Stepwise redesign of a three-helix minibinder against a response regulator receiver domain

The target was a response regulator receiver protein from Chroococcales, and the chain modelled here may be only one domain of it. Receiver domains of this family typically act as signaling switches controlled by phosphorylation of an aspartate.

Target sequence: MAGKRVLVIDDDNGIREIIQVTLEIVAGWEVITASSGKEGIVKAQKEQPDLIILDFMMPELDGKATFKQLQANTQTHHIPTIFLTAREVNHEEEELMSSGITGIIHKPFDPPELVRKIEHFLHW

Starting binder, 65 residues: LLNMKEEDLKFFFEFMIDVFFNIENYTEEEIEEAFDEVKPKFPEEDRPIFDRVERLAIKRIRERQ

The predicted pose of the binder on its target:
Amino acid sequence: MAGKRVLVIDDDNGIREIIQVTLEIVAGWEVITASSGKEGIVKAQKEQPDLIILDFMMPELDGKATFKQLQANTQTHHIPTIFLTAREVNHEEEELMSSGITGIIHKPFDPPELVRKIEHFLHW
Amino acid sequence: LLNMKEEDLKFFFEFMIDVFFNIENYTEEEIEEAFDEVKPKFPEEDRPIFDRVERLAIKRIRERQ
Repeated sequence: MAGKRVLVIDDDNGIREIIQVTLEIVAGWEVITASSGKEGIVKAQKEQPDLIILDFMMPELDGKATFKQLQANTQTHHIPTIFLTAREVNHEEEELMSSGITGIIHKPFDPPELVRKIEHFLHW
Repeated sequence: LLNMKEEDLKFFFEFMIDVFFNIENYTEEEIEEAFDEVKPKFPEEDRPIFDRVERLAIKRIRERQ
């Protein structure tokens, strides 16, 4: 399971830190963090992660808009993306899946299950 | 990678979640005291994980400034 690099884009410091620790401890993956969509796009291009975990609801540039920009960029469009969504926004789930994302993980999540869900979606 | 017993792992994640969801209510000293109280309950091999989480919590508190 060597060499996985995961970019986590979430403006909520607590959630971002919980995800980072979970992936590092449970999976041993290298984690890169971004606190905004704009920071995330820059880091996705620069760092070329194996996976992007992207929060759906963020101020200024939300997850949907962030994903659209990642897809428009030839250097990042092929990086698999999993959305983090609150249960209250489920009505967009089918549209999101058809948009080319790799998967959806609902908040709140059980930290140990997070790794298993990622491995399932990515076939890792 | 993580060699903790299932019970200890559950406690660890619950502790970590409690810290970060209540982080606005803690000082650096209170965080240090909380980790000093919890870490001895775990084998020495697991303590670096607590140190990592403590550093993140302290960083979060300092960023409030």

All structures and rankings described here were computed, not measured, so real binding could differ from what the models suggest. Residues are numbered sequentially along each chain.

The site on the target was a helical surface running from Asn13 to Val26, with Pro111 and Pro112 beside it. Its nonpolar part comprised target Ile15, Ile18, Val21, Ile25 and Val26 together with the two prolines, while target Glu17 and Glu24 supplied negative charge. The starting binder covered this surface mainly with its first and third helices. From helix 1, binder Phe12, Phe13, Met16, Phe20 and Phe21 lay against the nonpolar residues. From helix 3, binder Ile49 and Val53 touched target Ile25 and Val21, while binder Arg52 and Arg60 formed salt bridges with target Glu24 and Glu17. Binder Leu2, in the N-terminal loop, also reached target Ile25. Each round below mutated the best design so far and was compared with it.

Round 1 introduced I49Y in helix 3 of the binder. The mutation was disfavored by the calculation, and the starting design was retained. Binder Ile49 had rested on target Ile25. The mutant complex was not placed reliably, so the contacts of Tyr49 cannot be described. A plausible reason is that the larger, more polar tyrosine suited this nonpolar contact less well than isoleucine.

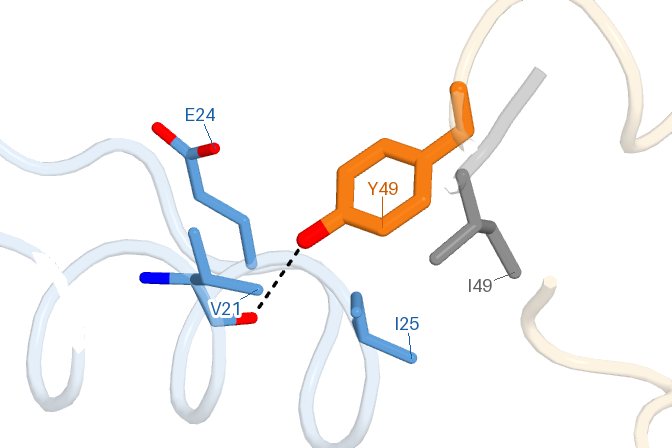
Close-up of I49Y, with the old side chain in gray, the new one in orange and target residues Val21, Glu24 and Ile25 in blue. Throughout, dashed lines are the polar contacts of just the one model drawn; the description keeps to bonds found in a majority of the models.

Round 2 paired F15L in helix 1 with R60M in helix 3. The double mutant ranked higher and became the best design so far. Binder residue 15 had no steady contact with the target before or after the change. At position 60, arginine had touched target Asn13 and bridged to target Glu17; methionine kept the Asn13 contact but gave up the salt bridge. Nearby, binder Phe20 gained target Gly14, while binder Phe13 lost Thr22 and binder Val53 lost Val21. The salt bridge was evidently not essential to the ranking, but the contacts do not show which mutation brought the improvement.

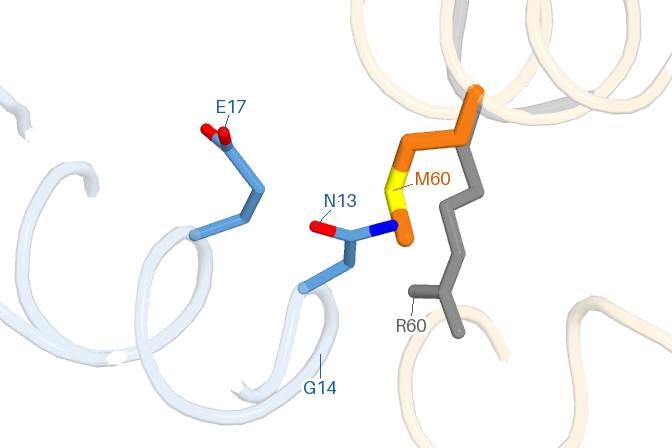
Close-up of R60M, showing the old and new side chains near target residues Asn13, Gly14 and Glu17.

Round 3 joined M16W in helix 1 to I49V in helix 3. The predicted effect was strongly negative, and the round 2 design was kept. Binder Met16 had contacted target Ile18 and Val21, and binder Ile49 had contacted target Ile25. With no dependable placement of the mutant, neither new side chain can be assigned contacts. Tryptophan is much bulkier than methionine and valine is smaller than isoleucine, so either change could have upset the fit, and their shares cannot be separated.

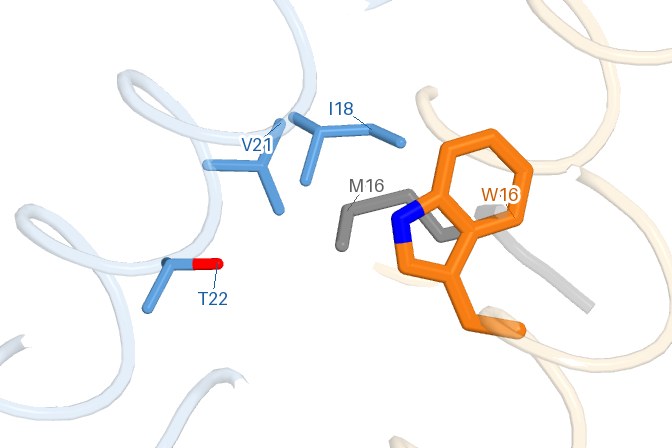
Close-up of M16W, showing the old and new side chains near target residues Ile18, Val21 and Thr22.

Round 4 made the single mutation F13Y in helix 1. It ranked lower, so the best design so far did not change. Binder Phe13 had been in contact with target Val26, Pro111 and Pro112, a wholly nonpolar group. The model of the mutant was too uncertain to show where Tyr13 went. The added hydroxyl may have been unwelcome in such surroundings, though this remains a tentative reading.

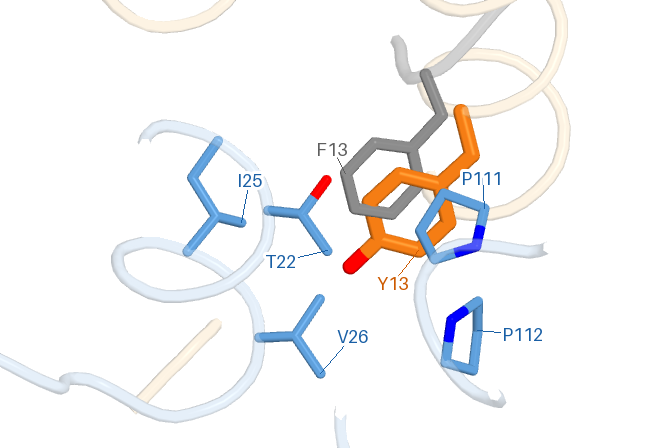
Close-up of F13Y, showing the old and new side chains near target residues Thr22, Ile25, Val26, Pro111 and Pro112.

In round 5, F12Y in helix 1 was combined with L56E in helix 3. The calculation disfavored the pair, which was not carried forward. Binder Phe12 had covered target Val21 and Ile25; Tyr12 kept only Val21. Binder Leu56 had made marginal contact with target Glu17 and Val21, and Glu56 retained just a weak approach to Glu17. New contacts from binder Met4, Phe13 and Ile49 did not rescue the ranking. Two negative charges close together would be expected to repel, which may have counted against L56E, but the loss at position 12 could also have contributed.

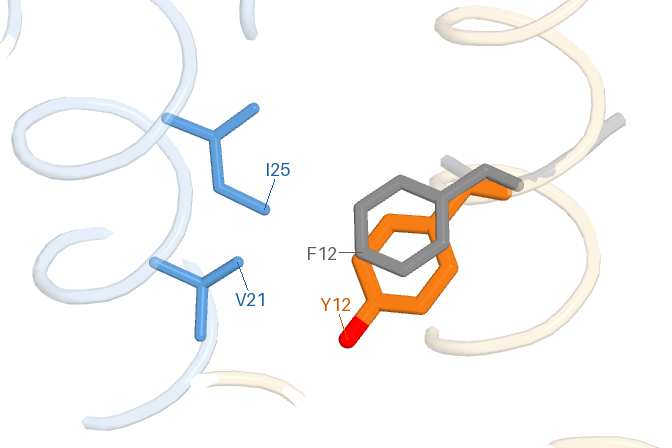
Close-up of F12Y, showing the old and new side chains near target residues Val21 and Ile25.

Round 6 returned to position 12 with F12L alone. The predicted effect was negative, and Phe12 stayed in the best design so far. Where phenylalanine had lain against target Val21 and Ile25, leucine made only a slight contact with Ile25. Binder Ile17 also lost its contact with target Pro111. The simplest inference is that leucine, though nonpolar, was too small to replace the aromatic ring here.

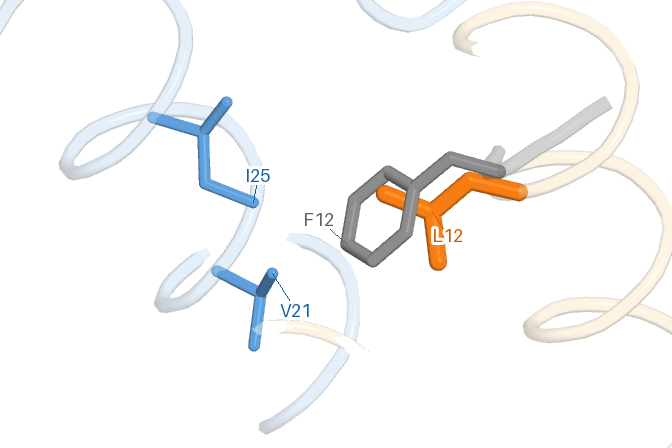
Close-up of F12L, showing the old and new side chains near target residues Val21 and Ile25.

Round 7 consisted of F21L, toward the end of helix 1. This mutant ranked higher and replaced the round 2 design as the best so far. Binder Phe21 had touched target Ile15 and Ile18; Leu21 kept both and added Gly14. Binder Ile17 gained target Ile18, and binder Phe20 gained target Val21. The smaller nonpolar side chain may have allowed a closer fit between the helix and the target.

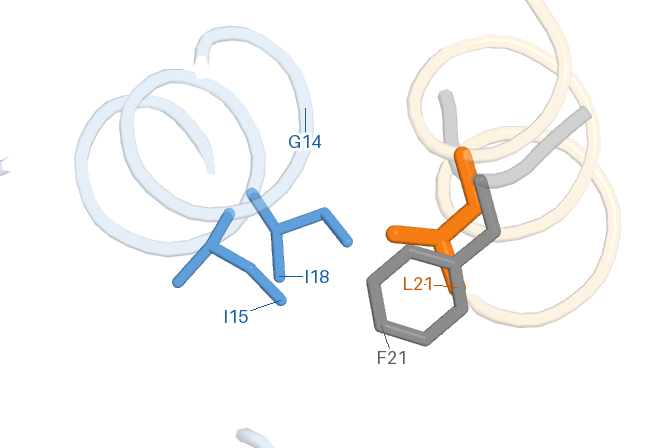
Close-up of F21L, showing the old and new side chains near target residues Gly14, Ile15 and Ile18.

Round 8 placed F13Y in this updated background. Its ranking was essentially unchanged, so the mutation was not adopted. Binder Tyr13 made the same contacts as Phe13, with target Val26, Pro111 and Pro112. Keeping the aromatic ring probably preserved most of the interaction. Why the same mutation had fared worse in round 4 is not explained by the contacts.

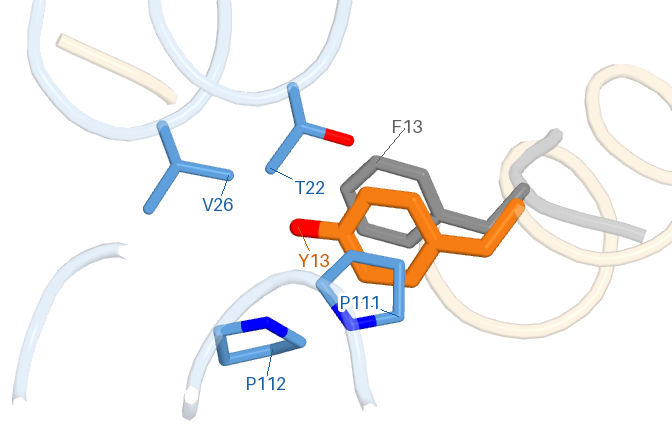
Close-up of F13Y in the updated background, showing the old and new side chains near target residues Thr22, Val26, Pro111 and Pro112.

Round 9 brought together I17R and F20M, both in helix 1. The combination ranked lower, leaving the round 7 design in place. Binder Ile17 had touched target Ile18; Arg17 instead bridged to target Asp110 and touched Pro111. Binder Phe20 had contacted target Gly14, Glu17, Ile18 and Val21, whereas Met20 contacted Ile18 and Phe109. The binder shifted on the surface, and Leu21 and Met60 lost contacts with target Ile15, Ile18 and Asn13. The new salt bridge apparently did not repay the disturbed nonpolar packing, but the two mutations cannot be judged separately.

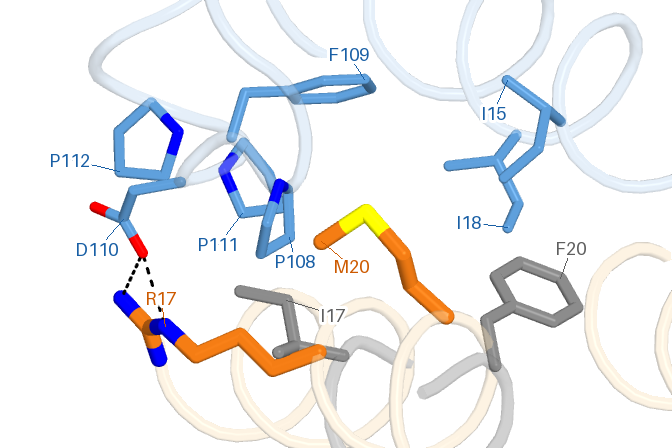
Close-up of I17R/F20M, with the old binder laid onto the new pose and target residues Ile15, Ile18, Pro108, Phe109, Asp110, Pro111 and Pro112 shown.

Round 10 changed one helix 3 residue, V53L. The calculation disfavored it by a large margin, and Val53 was kept. Binder Val53 had only a marginal contact with target Val21, while Leu53 made firmer contact with both Glu17 and Val21. At the same time, binder Phe20 lost target Gly14, Ile18 and Val21. The extra bulk may have displaced more valuable packing than it supplied.

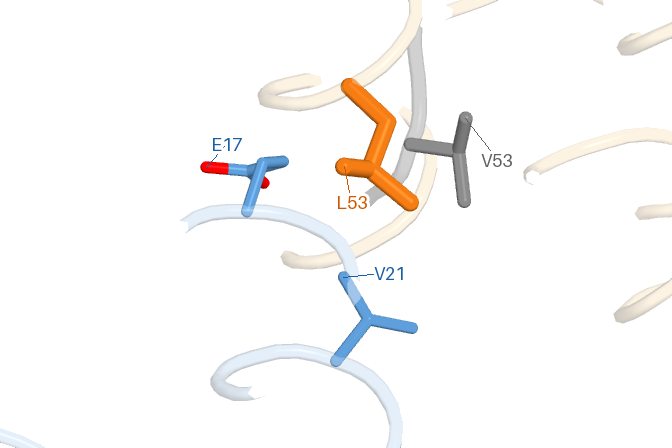
Close-up of V53L, showing the old and new side chains near target residues Glu17 and Val21.

Round 11 introduced L56R in helix 3. The predicted effect was positive, and the mutant became the best design so far. Binder Leu56 had only skirted target Glu17, Gln20 and Val21. Arg56 settled against Glu17 and formed a salt bridge with it. Attraction between opposite charges offers a straightforward explanation, and it agrees with the poor showing of the pair containing L56E in round 5.

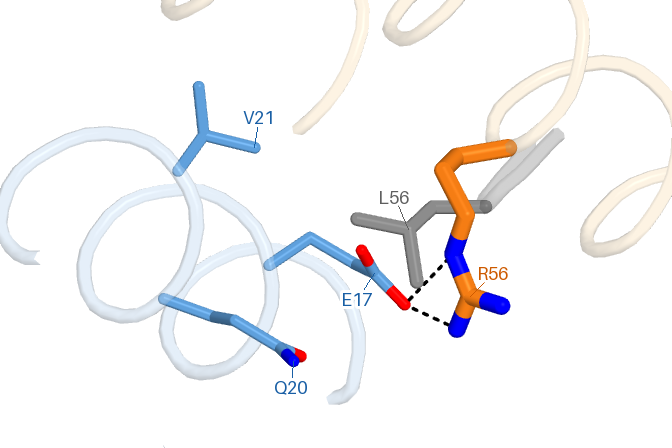
Close-up of L56R, showing the old and new side chains near target residues Glu17, Gln20 and Val21.

Round 12 combined L21Y in helix 1 with I49M in helix 3. The pair ranked lower and was set aside. Binder Leu21 had contacted target Ile15 and Ile18, but Tyr21 kept only a faint contact with Ile18. Binder Met49 still touched target Ile25, as Ile49 had. The visible loss was therefore at position 21, where tyrosine is larger and more polar than leucine, although a contribution from I49M cannot be excluded.

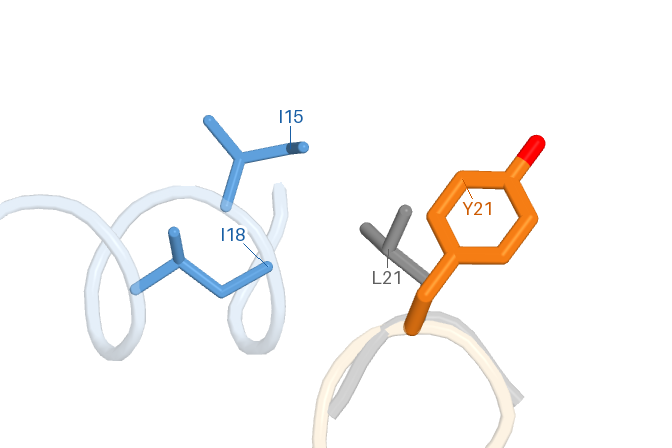
Close-up of L21Y, showing the old and new side chains near target residues Ile15 and Ile18.

Round 13 made F42M, in a loop of the binder. The ranking was about the same, and Phe42 was retained. Neither side chain made steady contact with the target, which is consistent with the small effect.

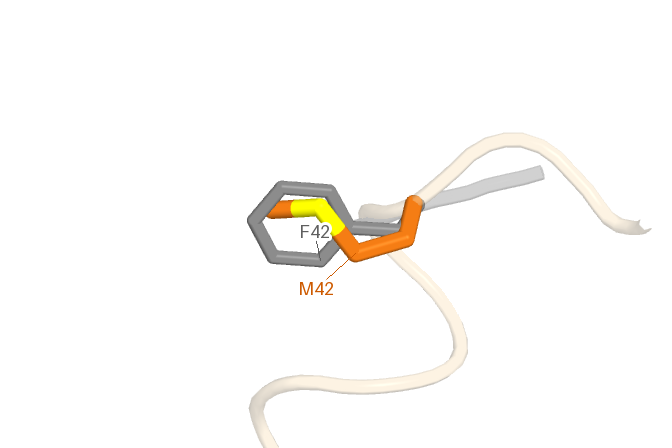
Close-up of F42M, showing the old and new side chains with no target residue close enough to be drawn.

Round 14 reduced binder position 13 to alanine through F13A. The predicted effect was strongly negative, and Phe13 remained. Phenylalanine had reached target Val26, Pro111 and Pro112; the alanine mutant had no trustworthy placement from which to read contacts. Alanine lacks the bulk to fill the same space, a likely reason for the drop.

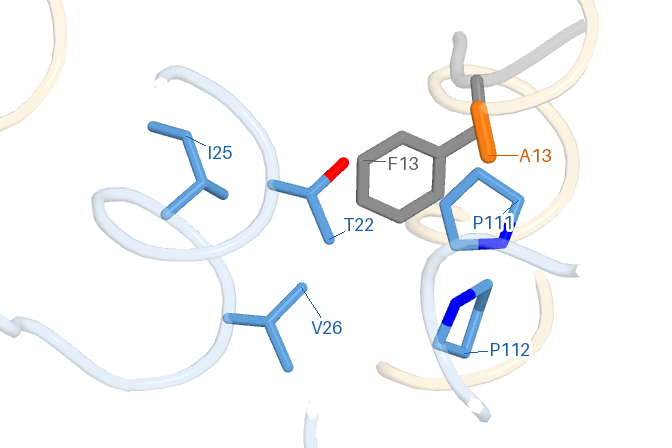
Close-up of F13A, showing the old and new side chains near target residues Thr22, Ile25, Val26, Pro111 and Pro112.

Round 15 joined four mutations, E6P/I17T/R52L/R64M, spread over helices 1 and 3. Together they were favored by the calculation and gave a new best design so far. Binder positions 6 and 64 had no steady target contact before or after. Thr17 kept target Ile18 but lost Pro111. Leu52 exchanged the salt bridge of Arg52 with target Glu24 for a nonpolar contact with Val21. Binder Leu2 lost target Ile25. Leucine suits a valine neighbor, but the gain belongs to the set and cannot be credited to any one member.

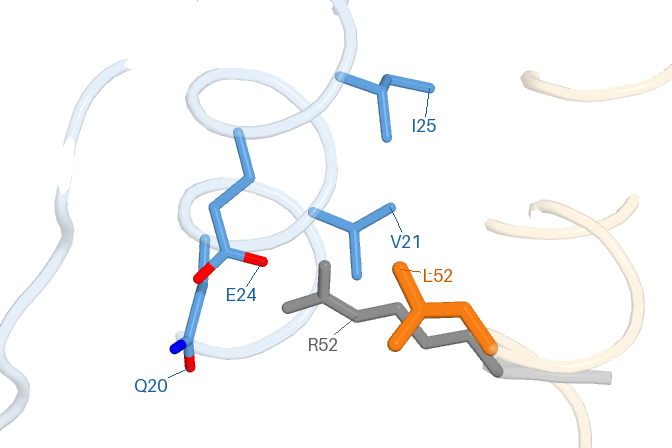
Close-up of R52L, showing the old and new side chains near target residues Gln20, Val21, Glu24 and Ile25.

Round 16 applied E7D in helix 1. It ranked about level with its parent and was not adopted. The side chain had no steady target contact in either form, and the negative charge was conserved.

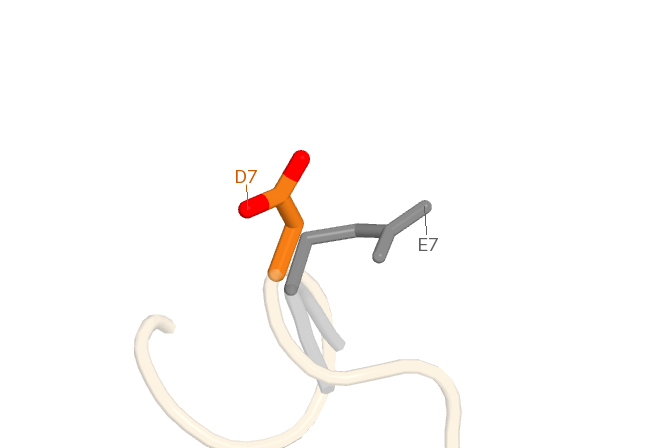
Close-up of E7D, showing the old and new side chains with no target residue close enough to be drawn.

Round 17 applied E32I in helix 2. The predicted effect was close to neutral, and the parent was kept. Neither Glu32 nor Ile32 steadily touched the target. Binder Leu2 regained target Ile25, but this brought no clear change in rank.

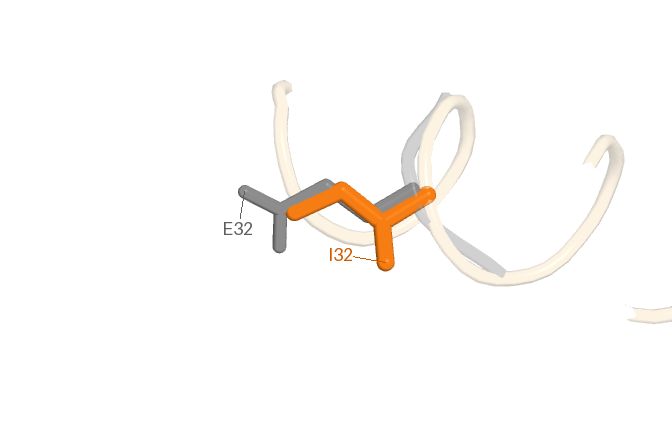
Close-up of E32I, showing the old and new side chains with no target residue close enough to be drawn.

The best design overall was therefore the one from round 15, which ranked far higher than the starting design in the calculation. It carried F15L/R60M, F21L, L56R and E6P/I17T/R52L/R64M.

Final binder: LLNMKPEDLKFFFELMTDVFLNIENYTEEEIEEAFDEVKPKFPEEDRPIFDLVERRAIKMIREMQ

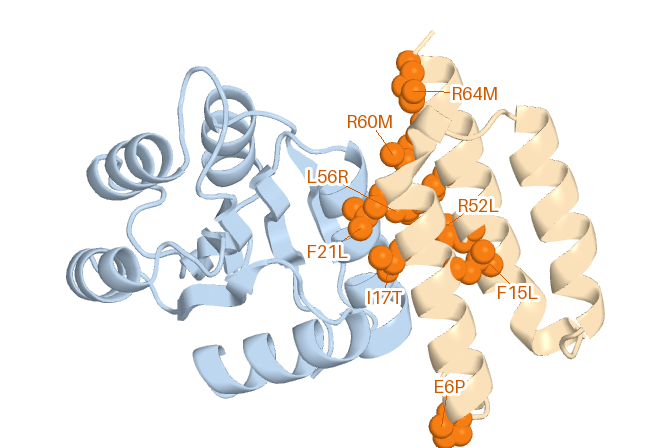
The whole final complex, with the target in pale blue, the binder in pale orange and the side chains that differ from the start shown as orange spheres.

In summary, the predictions favored a binder that presents a mostly nonpolar helix 1 to target Ile15, Ile18, Val21, Ile25, Val26 and the two prolines. Phenylalanine was the preferred side chain at binder position 12, where leucine ranked lower and tyrosine did so as part of a pair. Position 13 needed an aromatic ring: alanine was strongly disfavored, while tyrosine ranged from unfavorable to neutral with the background. Leucine was the best residue seen at position 21. Met16 and Phe20 are best kept, though their replacements were modelled only in combinations.

On helix 3, the predictions favored isoleucine at position 49 and valine at position 53, where a larger leucine was costly. Arginine at position 56 was the clearest charged gain; in the final model it bridged to both target Glu17 and Glu24 and hydrogen-bonded to Gln20. Methionine at position 60 and leucine at position 52 were accepted within favorable sets, so salt bridges from those positions appear dispensable. What to avoid, on this evidence, is negative charge facing target Glu17, extra bulk at position 53, and loss of the aromatic side chains at positions 12 and 13. The single mutations at positions 7, 32 and 42, away from the interface, made little predicted difference.